# Reshaping a nanobody interface on a sigma-70 region 4 protein

The target was a sigma-70 region 4 type 2 protein from Cellulosilyticum, possibly a single domain of it. The binding site lay on its helices, where the side chains of a tryptophan, a tyrosine and several aliphatic residues sat among acidic and basic ones.

Target sequence: MTIKQKLQRYANLLDQARELEYRIAEIKEHMTSVSSTNFDNMPICHGNNDKLTEALCKLKDLRDKYIELWGKVAEEELEVIDMISKLDYQEQKLIRLHYIDCKPLEEISCILGYTYRHTSRIYKRIYEKLEKMS

Starting nanobody (VHH): QVQLVESGGGLVQAGGSLRLSCAASGRTISTYNAGWFRQAPGKEREFVAVVLWDGGATDYAHSVKGRFTISRDNAKNTVYLQMNSLKPEDTAVYYCAVYDPRDTSGYQFYWGQGTQVTVSS

The predicted pose of the binder on its target:
């Protein structure tokens, strides 16, 4: 797996985790508006079809998926941190904006105050450094 | 920035117990995911336990389920791992990690430096 593919995989896992986080929060807000019951301590069960029971089952399913995903994100982050720790501060800032925040180089140029050409040179230099280390 | 300091490691006989602590400073971590990982010599780091940001759903690696309990005390900004019925296979450096799921600029775990746990037969 190339360094670029590892970074892209990590970013994809983070996006999936964010989506589950938003979904879980949405369900919890809905449950709060429907009942004063403490959902965190209630057993999850299959059974009678009411709105509270359905919400608790959905919440449990999403939490189970999120825990699995969180473990994968943590493992991938260690690889990513090790790789990028060998870069200087400006290079780390660029690579985080591009792969973690999913910003195109044109936007990164505006954020950092560089020309696109200068941003592209830094980007190429990052990969040259990472390839020599692998 | 978050700094994590683990403590409570040491040498213990098989069948014994230890309680690890992970004290956080710099930021309140009450809404972070918090977890424990471990790394034995010559092996990859592995997941041990997690408590989720959203009110305390927990999960454990199969190898420790039923023996280890993760918890947190938000008033003390501290995460704990109660380890019971310890086995020699549990010998490792234990790392605390926290992650803010809402920090879009962060995509980053904060890691402690680890505490050694050694279980003698």
């Amino acid at each position: 797996m190339t360094i670029k593919q590892k970074l892209q995989r990590y970013a994809n896992l983070l996006d999936q985790a964010r989506e589950l986080e938003y979904r879980i929060a949405e369900i919890k807000e809905h449950m709060t508006s429907v009942s004063s019951t403490n959902f965190d301590n209630m057993p999850i069960c299959h059974g009678n079809n009411d709105k509270l029971t359905e919400a608790l089952c959905k919440l449990k399913d999403l939490r189970d998926k999120y825990i699995e995903l969180w473990g994968k994100v943590a493992e991938e982050e260690l690889e990513v941190i090790d790789m990028i720790s060998k870069l200087d501060y400006q290079e780390q800032k660029l690579i985080r904006l591009h792969y973690i925040d999913c910003k195109p180089l044109e936007e990164i140029s505006c954020i950092l105050g560089y020309t696109y050409r200068h941003t592209s040179r830094i980007y190429k230099r990052i990969y040259e450094k990472l390839e020599k280390m692998s | 920035q978050v700094q994590l300091v683990e403590s409570g490691g040491g040498l213990v006989q098989a069948g014994g117990s230890l309680r690890l602590s992970c004290a956080a400073s710099g930021r309140t971590i009450s809404t972070y995911n918090a977890g424990w990982f471990r790394q034995a010599p010559g092996k990859e780091r592995e997941f041990v336990a997690v408590v989720l940001w959203d009110g305390g759903a927990t999960d454990y690696a199969h190898s420790v389920k039923g023996r280890f309990t993760i918890s947190r005390d938000n008033a003390k900004n501290t995460v704990y791992l109660q380890m019971n019925s310890l086995k020699p296979e549990d010998t490792a450096v234990y790392y605390c990690a926290v992650y803010d799921p809402r920090d879009t600029s962060g995509y980053q775990f904060y890691w402690g430096q680890g505490t050694q746990v050694t279980v003698s037969s």

Residues are numbered sequentially along each chain, not by an antibody scheme. All structures and binding changes here are computational predictions, not experimental observations. Each variant was built on the current lead, the best design up to that point, and compared with it.

## 1. L52R

Binder L52, in CDR2, packed against target R63, Y66 and I67. Its replacement with arginine was predicted to be deleterious, and the starting design remained the lead. The variant could not be placed reliably on the target, so there were no contacts to explain the result.

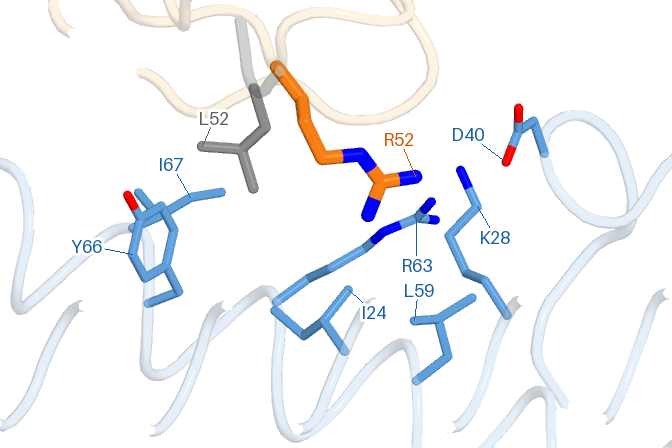
L52R near target R63, Y66 and I67, with the variant overlaid on the earlier pose (old side chain gray, new one orange, target residues blue). Throughout, dashed lines are the polar contacts of just the one model drawn; a bond that most other predictions lack is treated as absent in the text.

## 2. N33D

In CDR1, N33 hydrogen-bonded to target Y66 and rested against W70. Predicted affinity increased with aspartate, and this variant became the current lead.

D33 hydrogen-bonded to both aromatic residues and packed against both, although binder D54 lost a backbone hydrogen bond to target K28. A carboxylate can accept hydrogen bonds through either oxygen, which probably suited the neighboring tyrosine hydroxyl and indole NH.

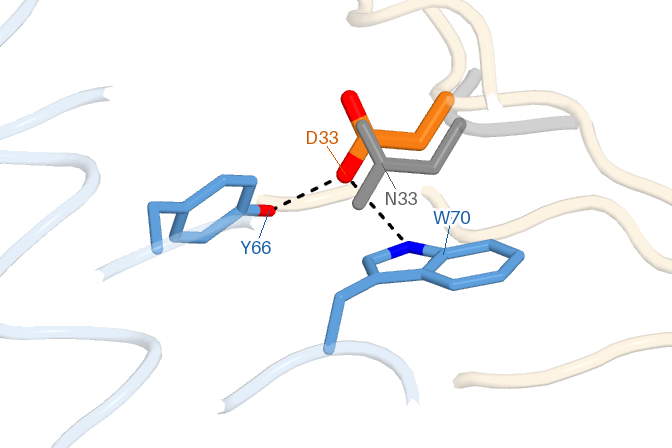
N33D with target Y66 and W70.

## 3. P101L

The nanobody's P101, in CDR3, lay against target E21. Leucine here was predicted to be neutral and was not kept. It reached target A17, R18 and Y66 as well as E21, but binder D33 stopped packing on Y66 and binder W53 drew away from E21. The gains and losses may have cancelled.

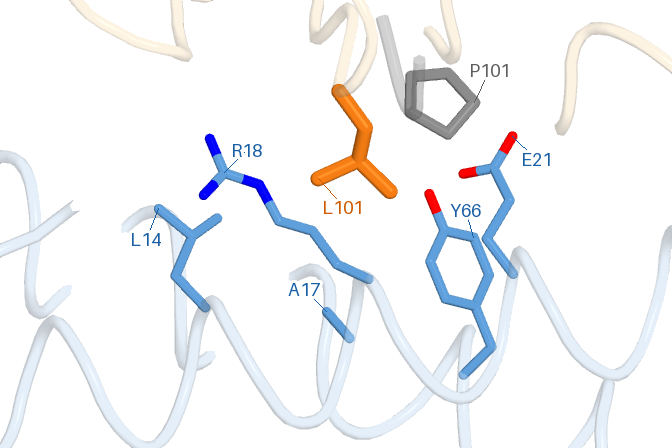
P101L with target A17, R18, E21 and Y66.

## 4. Q108L

In the current lead, Q108 of CDR3 touched target L14. Changing it to leucine was expected to hurt binding, so glutamine stayed. Pairing two leucines might seem natural, but no dependable pose emerged, and the cause remained unclear.

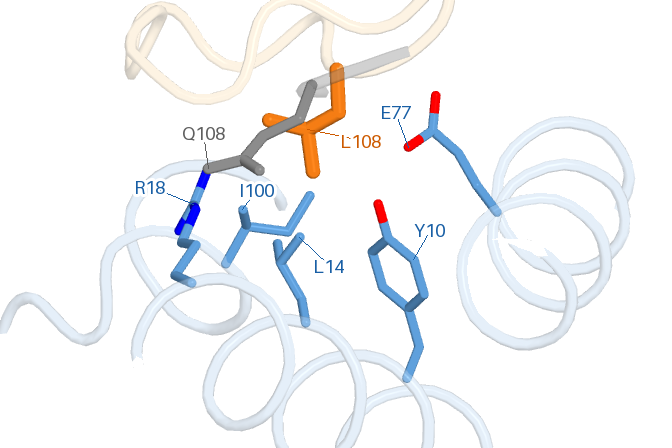
Q108L near target L14, R18 and E77.

## 5. Y99R

Binder Y99, also in CDR3, packed on target W70. Arginine was predicted to stabilize the complex greatly and was carried forward.

R99 stayed against W70 while adding a salt bridge to target E21 and a hydrogen bond to Y66. Its long chain and charged tip probably served this mixed aromatic and acidic patch well enough to outweigh the nearby positive charge of target R18. The framework contacts shifted too: binder F37 and F47 met target G71, and F47 left W70 and made a backbone hydrogen bond with E75.

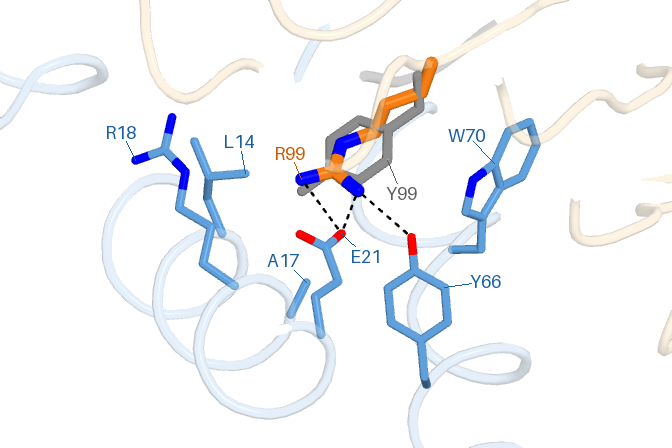
Y99R with target R18, E21, Y66 and W70.

## 6. L52R

With D33 and R99 in place, binder L52 contacted target Y66 and I67. Its replacement with arginine was now predicted to be beneficial, giving a new lead.

R52 formed a salt bridge with target E21 and packed along R63, Y66 and I67, despite sharing R63's charge. Binder A57 also settled against R63 and I67. The same replacement had been unfavorable in the starting design, so its value depended on the background. Perhaps N33D, Y99R or both had positioned the loop so that arginine could reach E21.

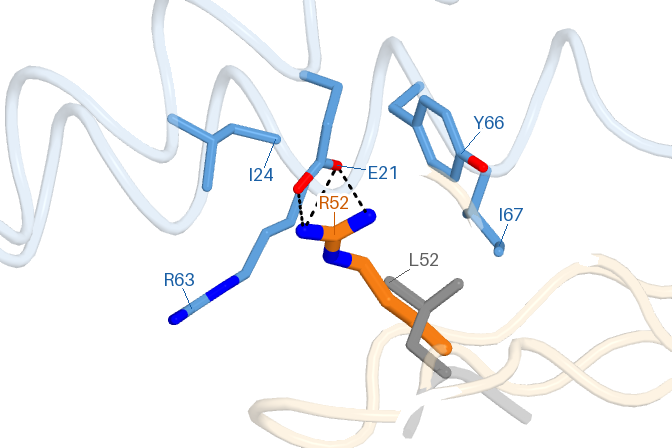
L52R with target E21, R63, Y66 and I67.

## 7. D54Y and G106E

D54 in CDR2 formed salt bridges with target K28 and R63, while G106 in CDR3 made a backbone hydrogen bond to target D101. When they became tyrosine and glutamate, respectively, predicted affinity decreased sharply, and neither was retained.

The modelled placement was too uncertain to interpret. Removing an acid from between two basic residues could have been costly, as could adding one near target D101, but the two effects could not be separated.

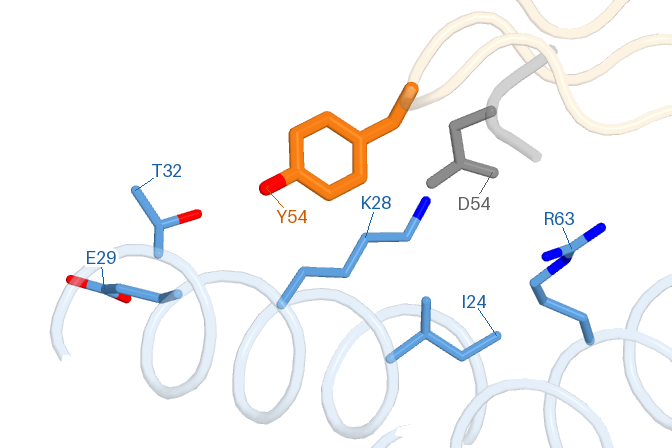
D54Y near target I24, K28 and R63.

## 8. G106E and F109M

This variant paired the replacement of G106, the backbone partner of target D101, with one at F109. That CDR3 phenylalanine packed against target W70, V73, A74 and E77 and made a backbone hydrogen bond to E77. The pair was predicted to destabilize the complex, leaving the current lead unchanged.

E106 made no persistent contact with the target, and M109 kept only W70 and A74. Binder R99 traded Y66 and W70 for a salt bridge with target E77. Either the added acid or the missing ring could have been responsible.

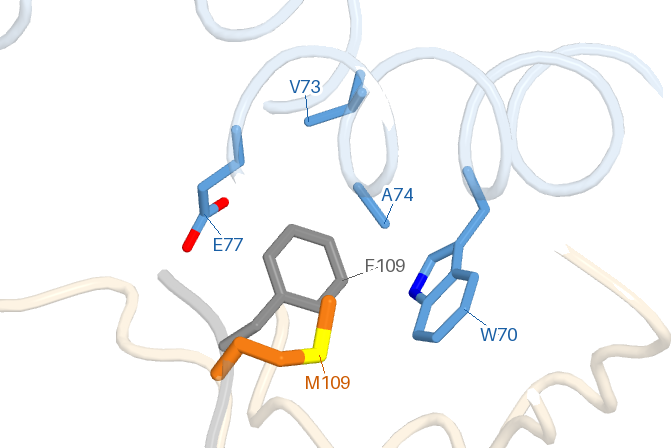
F109M with target W70, V73, A74 and E77.

## 9. G55D

Binder G55, in CDR2, only grazed target R63. Aspartate was expected to hurt considerably and was dropped.

D55 did form a salt bridge with R63. However, binder A57 lost its contacts with target R63 and I67, and binder D33 lost its hydrogen bond to W70. Glycine may have allowed a loop shape that aspartate disturbed, at a cost the new ion pair could not repay.

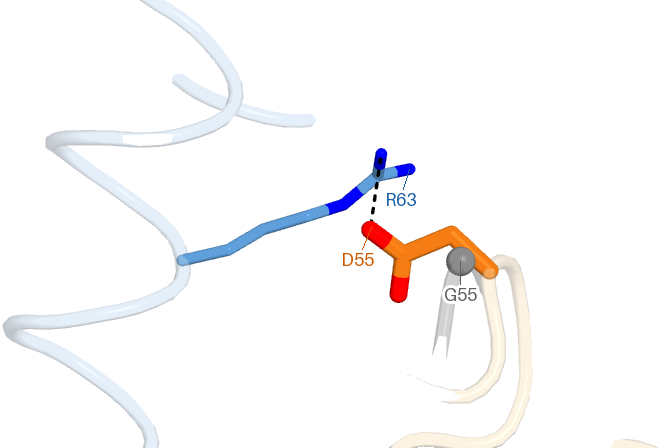
G55D beside target R63.

## 10. T104S

T104 of CDR3 had only marginal contact with target R18, I100 and D101. Serine left predicted affinity essentially unchanged, and threonine was retained. S104 made a backbone hydrogen bond to R18, and the missing methyl group seemed to matter little.

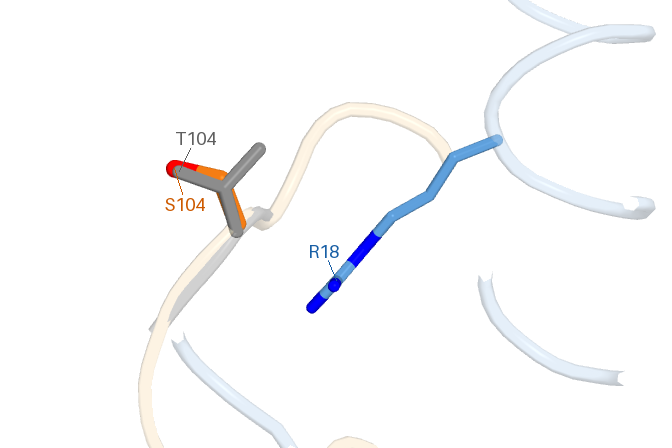
T104S beside target R18.

## 11. D33I

Binder D33 both packed against and hydrogen-bonded to target Y66 and W70. Isoleucine was predicted to be strongly deleterious, so aspartate stayed. The complex had no trustworthy pose, but an isoleucine side chain cannot hydrogen-bond. Together with N33D, this suggested that the two rings were better approached through their polar groups.

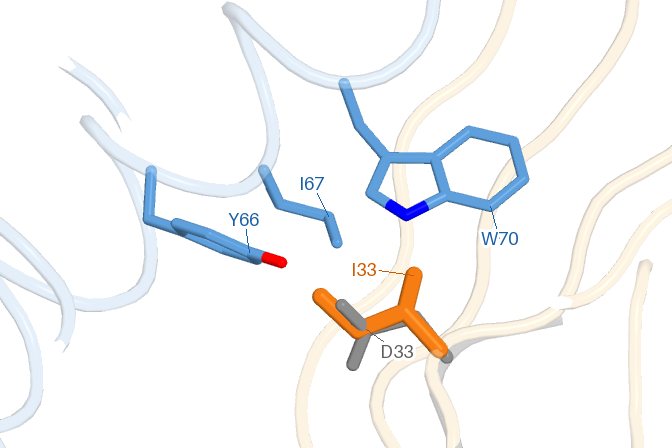
D33I near target Y66, I67 and W70, with the variant overlaid on the earlier pose.

## 12. A57F

The small CDR2 residue A57 sat against target R63 and I67. A large decrease in predicted affinity followed its replacement with phenylalanine, and the current lead stood.

F57 contacted target D64 and I67 but not R63. Farther away, binder D33 lost its packing on Y66 and its hydrogen bond to W70, and binder F47 left G71. The ring was probably too bulky to fit without shifting the nanobody.

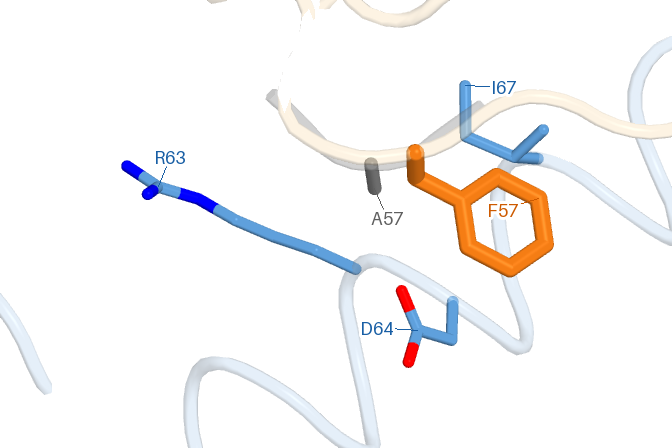
A57F with target R63, D64 and I67.

## 13. R52E

R52 of the binder paired with target E21 and lay along R63, Y66 and I67. Reversing its charge with glutamate was predicted to destabilize the complex severely, and arginine was kept.

E52 gained a salt bridge to R63, but brought a negative charge close to E21 and no longer touched Y66. The hydrogen bond from binder D33 to W70 also disappeared. From this position, complementing E21 appeared to matter more than complementing R63.

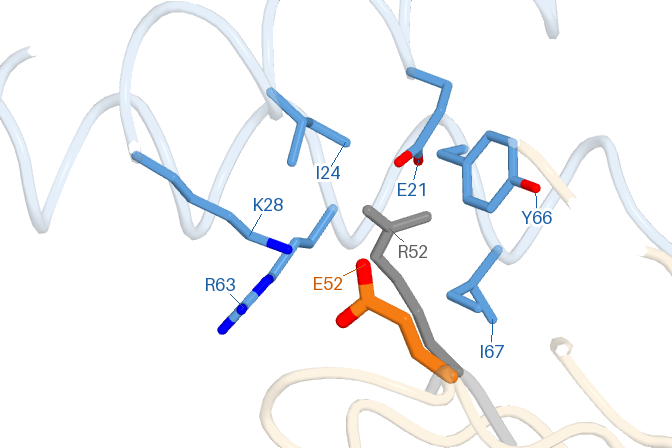
R52E with target E21, R63, Y66 and I67.

## 14. D54S

Besides its salt bridges to target K28 and R63, binder D54 made a backbone hydrogen bond with R63. Serine was expected to hurt binding badly and was not adopted.

S54 managed only a hydrogen bond to K28, while binder R52 now lay near that lysine's positive charge and binder A57 lost R63 and I67. The aspartate had probably both anchored CDR2 and offset a cluster of positive charges.

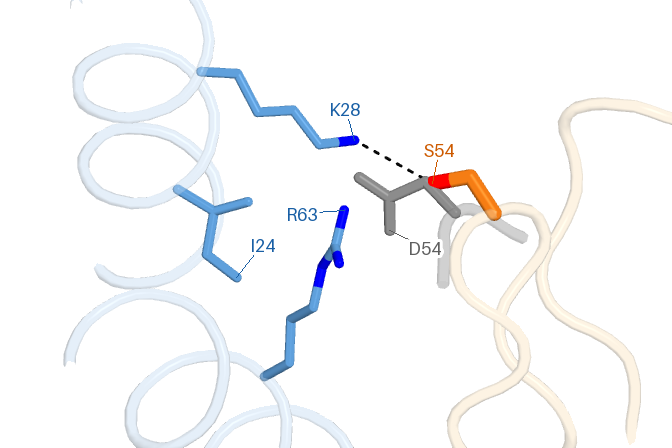
D54S with target I24, K28 and R63.

## 15. D103R and F109Y

In CDR3, D103 scarcely reached target R18, whereas F109 lay across target W70, V73, A74 and E77. Arginine at 103 together with tyrosine at 109 was predicted to be beneficial, and both entered the lead.

R103 made a backbone hydrogen bond to R18. Y109 kept the packing on W70, V73 and A74 and the backbone hydrogen bond to E77, and added hydrogen bonds to the backbone of W70 and A74. Binder Q108 also came against E77. The added hydroxyl offered a plausible explanation, but neither replacement was tested alone.

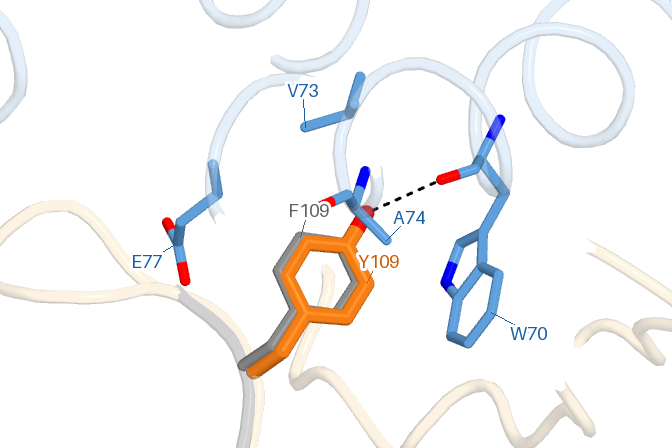
F109Y with target W70, V73, A74 and E77.

## The resulting design

The best design overall carried N33D, L52R, Y99R, D103R and F109Y. Its predicted affinity was far higher than that of the starting nanobody, and its interface was modelled with confidence.

Final sequence: QVQLVESGGGLVQAGGSLRLSCAASGRTISTYDAGWFRQAPGKEREFVAVVRWDGGATDYAHSVKGRFTISRDNAKNTVYLQMNSLKPEDTAVYYCAVRDPRRTSGYQYYWGQGTQVTVSS

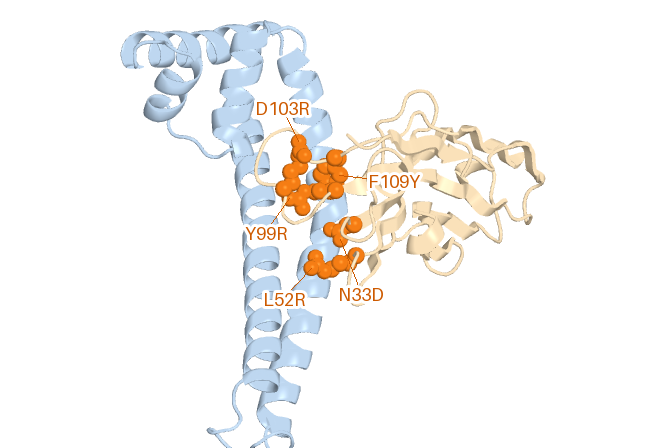
The whole final complex, with the target in pale blue, the binder in pale orange and the side chains that differ from the start as orange spheres.

## What this target wants from a binder

The predictions favor an interface centered on target Y66 and W70, engaged by a small hydrogen-bond acceptor at binder position 33, preferably aspartate, and by arginine at 99. In CDR2, with those residues in place, they favor arginine at 52 to pair with target E21. They also favor aspartate at 54 between target K28 and R63, glycine at 55, and a small side chain at 57 against target R63 and I67.

In CDR3, an aromatic ring at 109 appears to suit target W70, V73 and A74, and glycine at 106 the contact with target D101, though both inferences rest on paired replacements. Binder positions 101 and 104 tolerated the alternatives tried. Framework residues F37, R45, F47 and W111, never varied, extended the modelled interface along the target helix from W70 to L78.

The predictions argue against isoleucine at binder position 33, leucine at 108, bulk at 57 and loss of the charge at 54. They also disfavor extra acids at 52 or 55, where a new salt bridge to target R63 came with the loss of established contacts.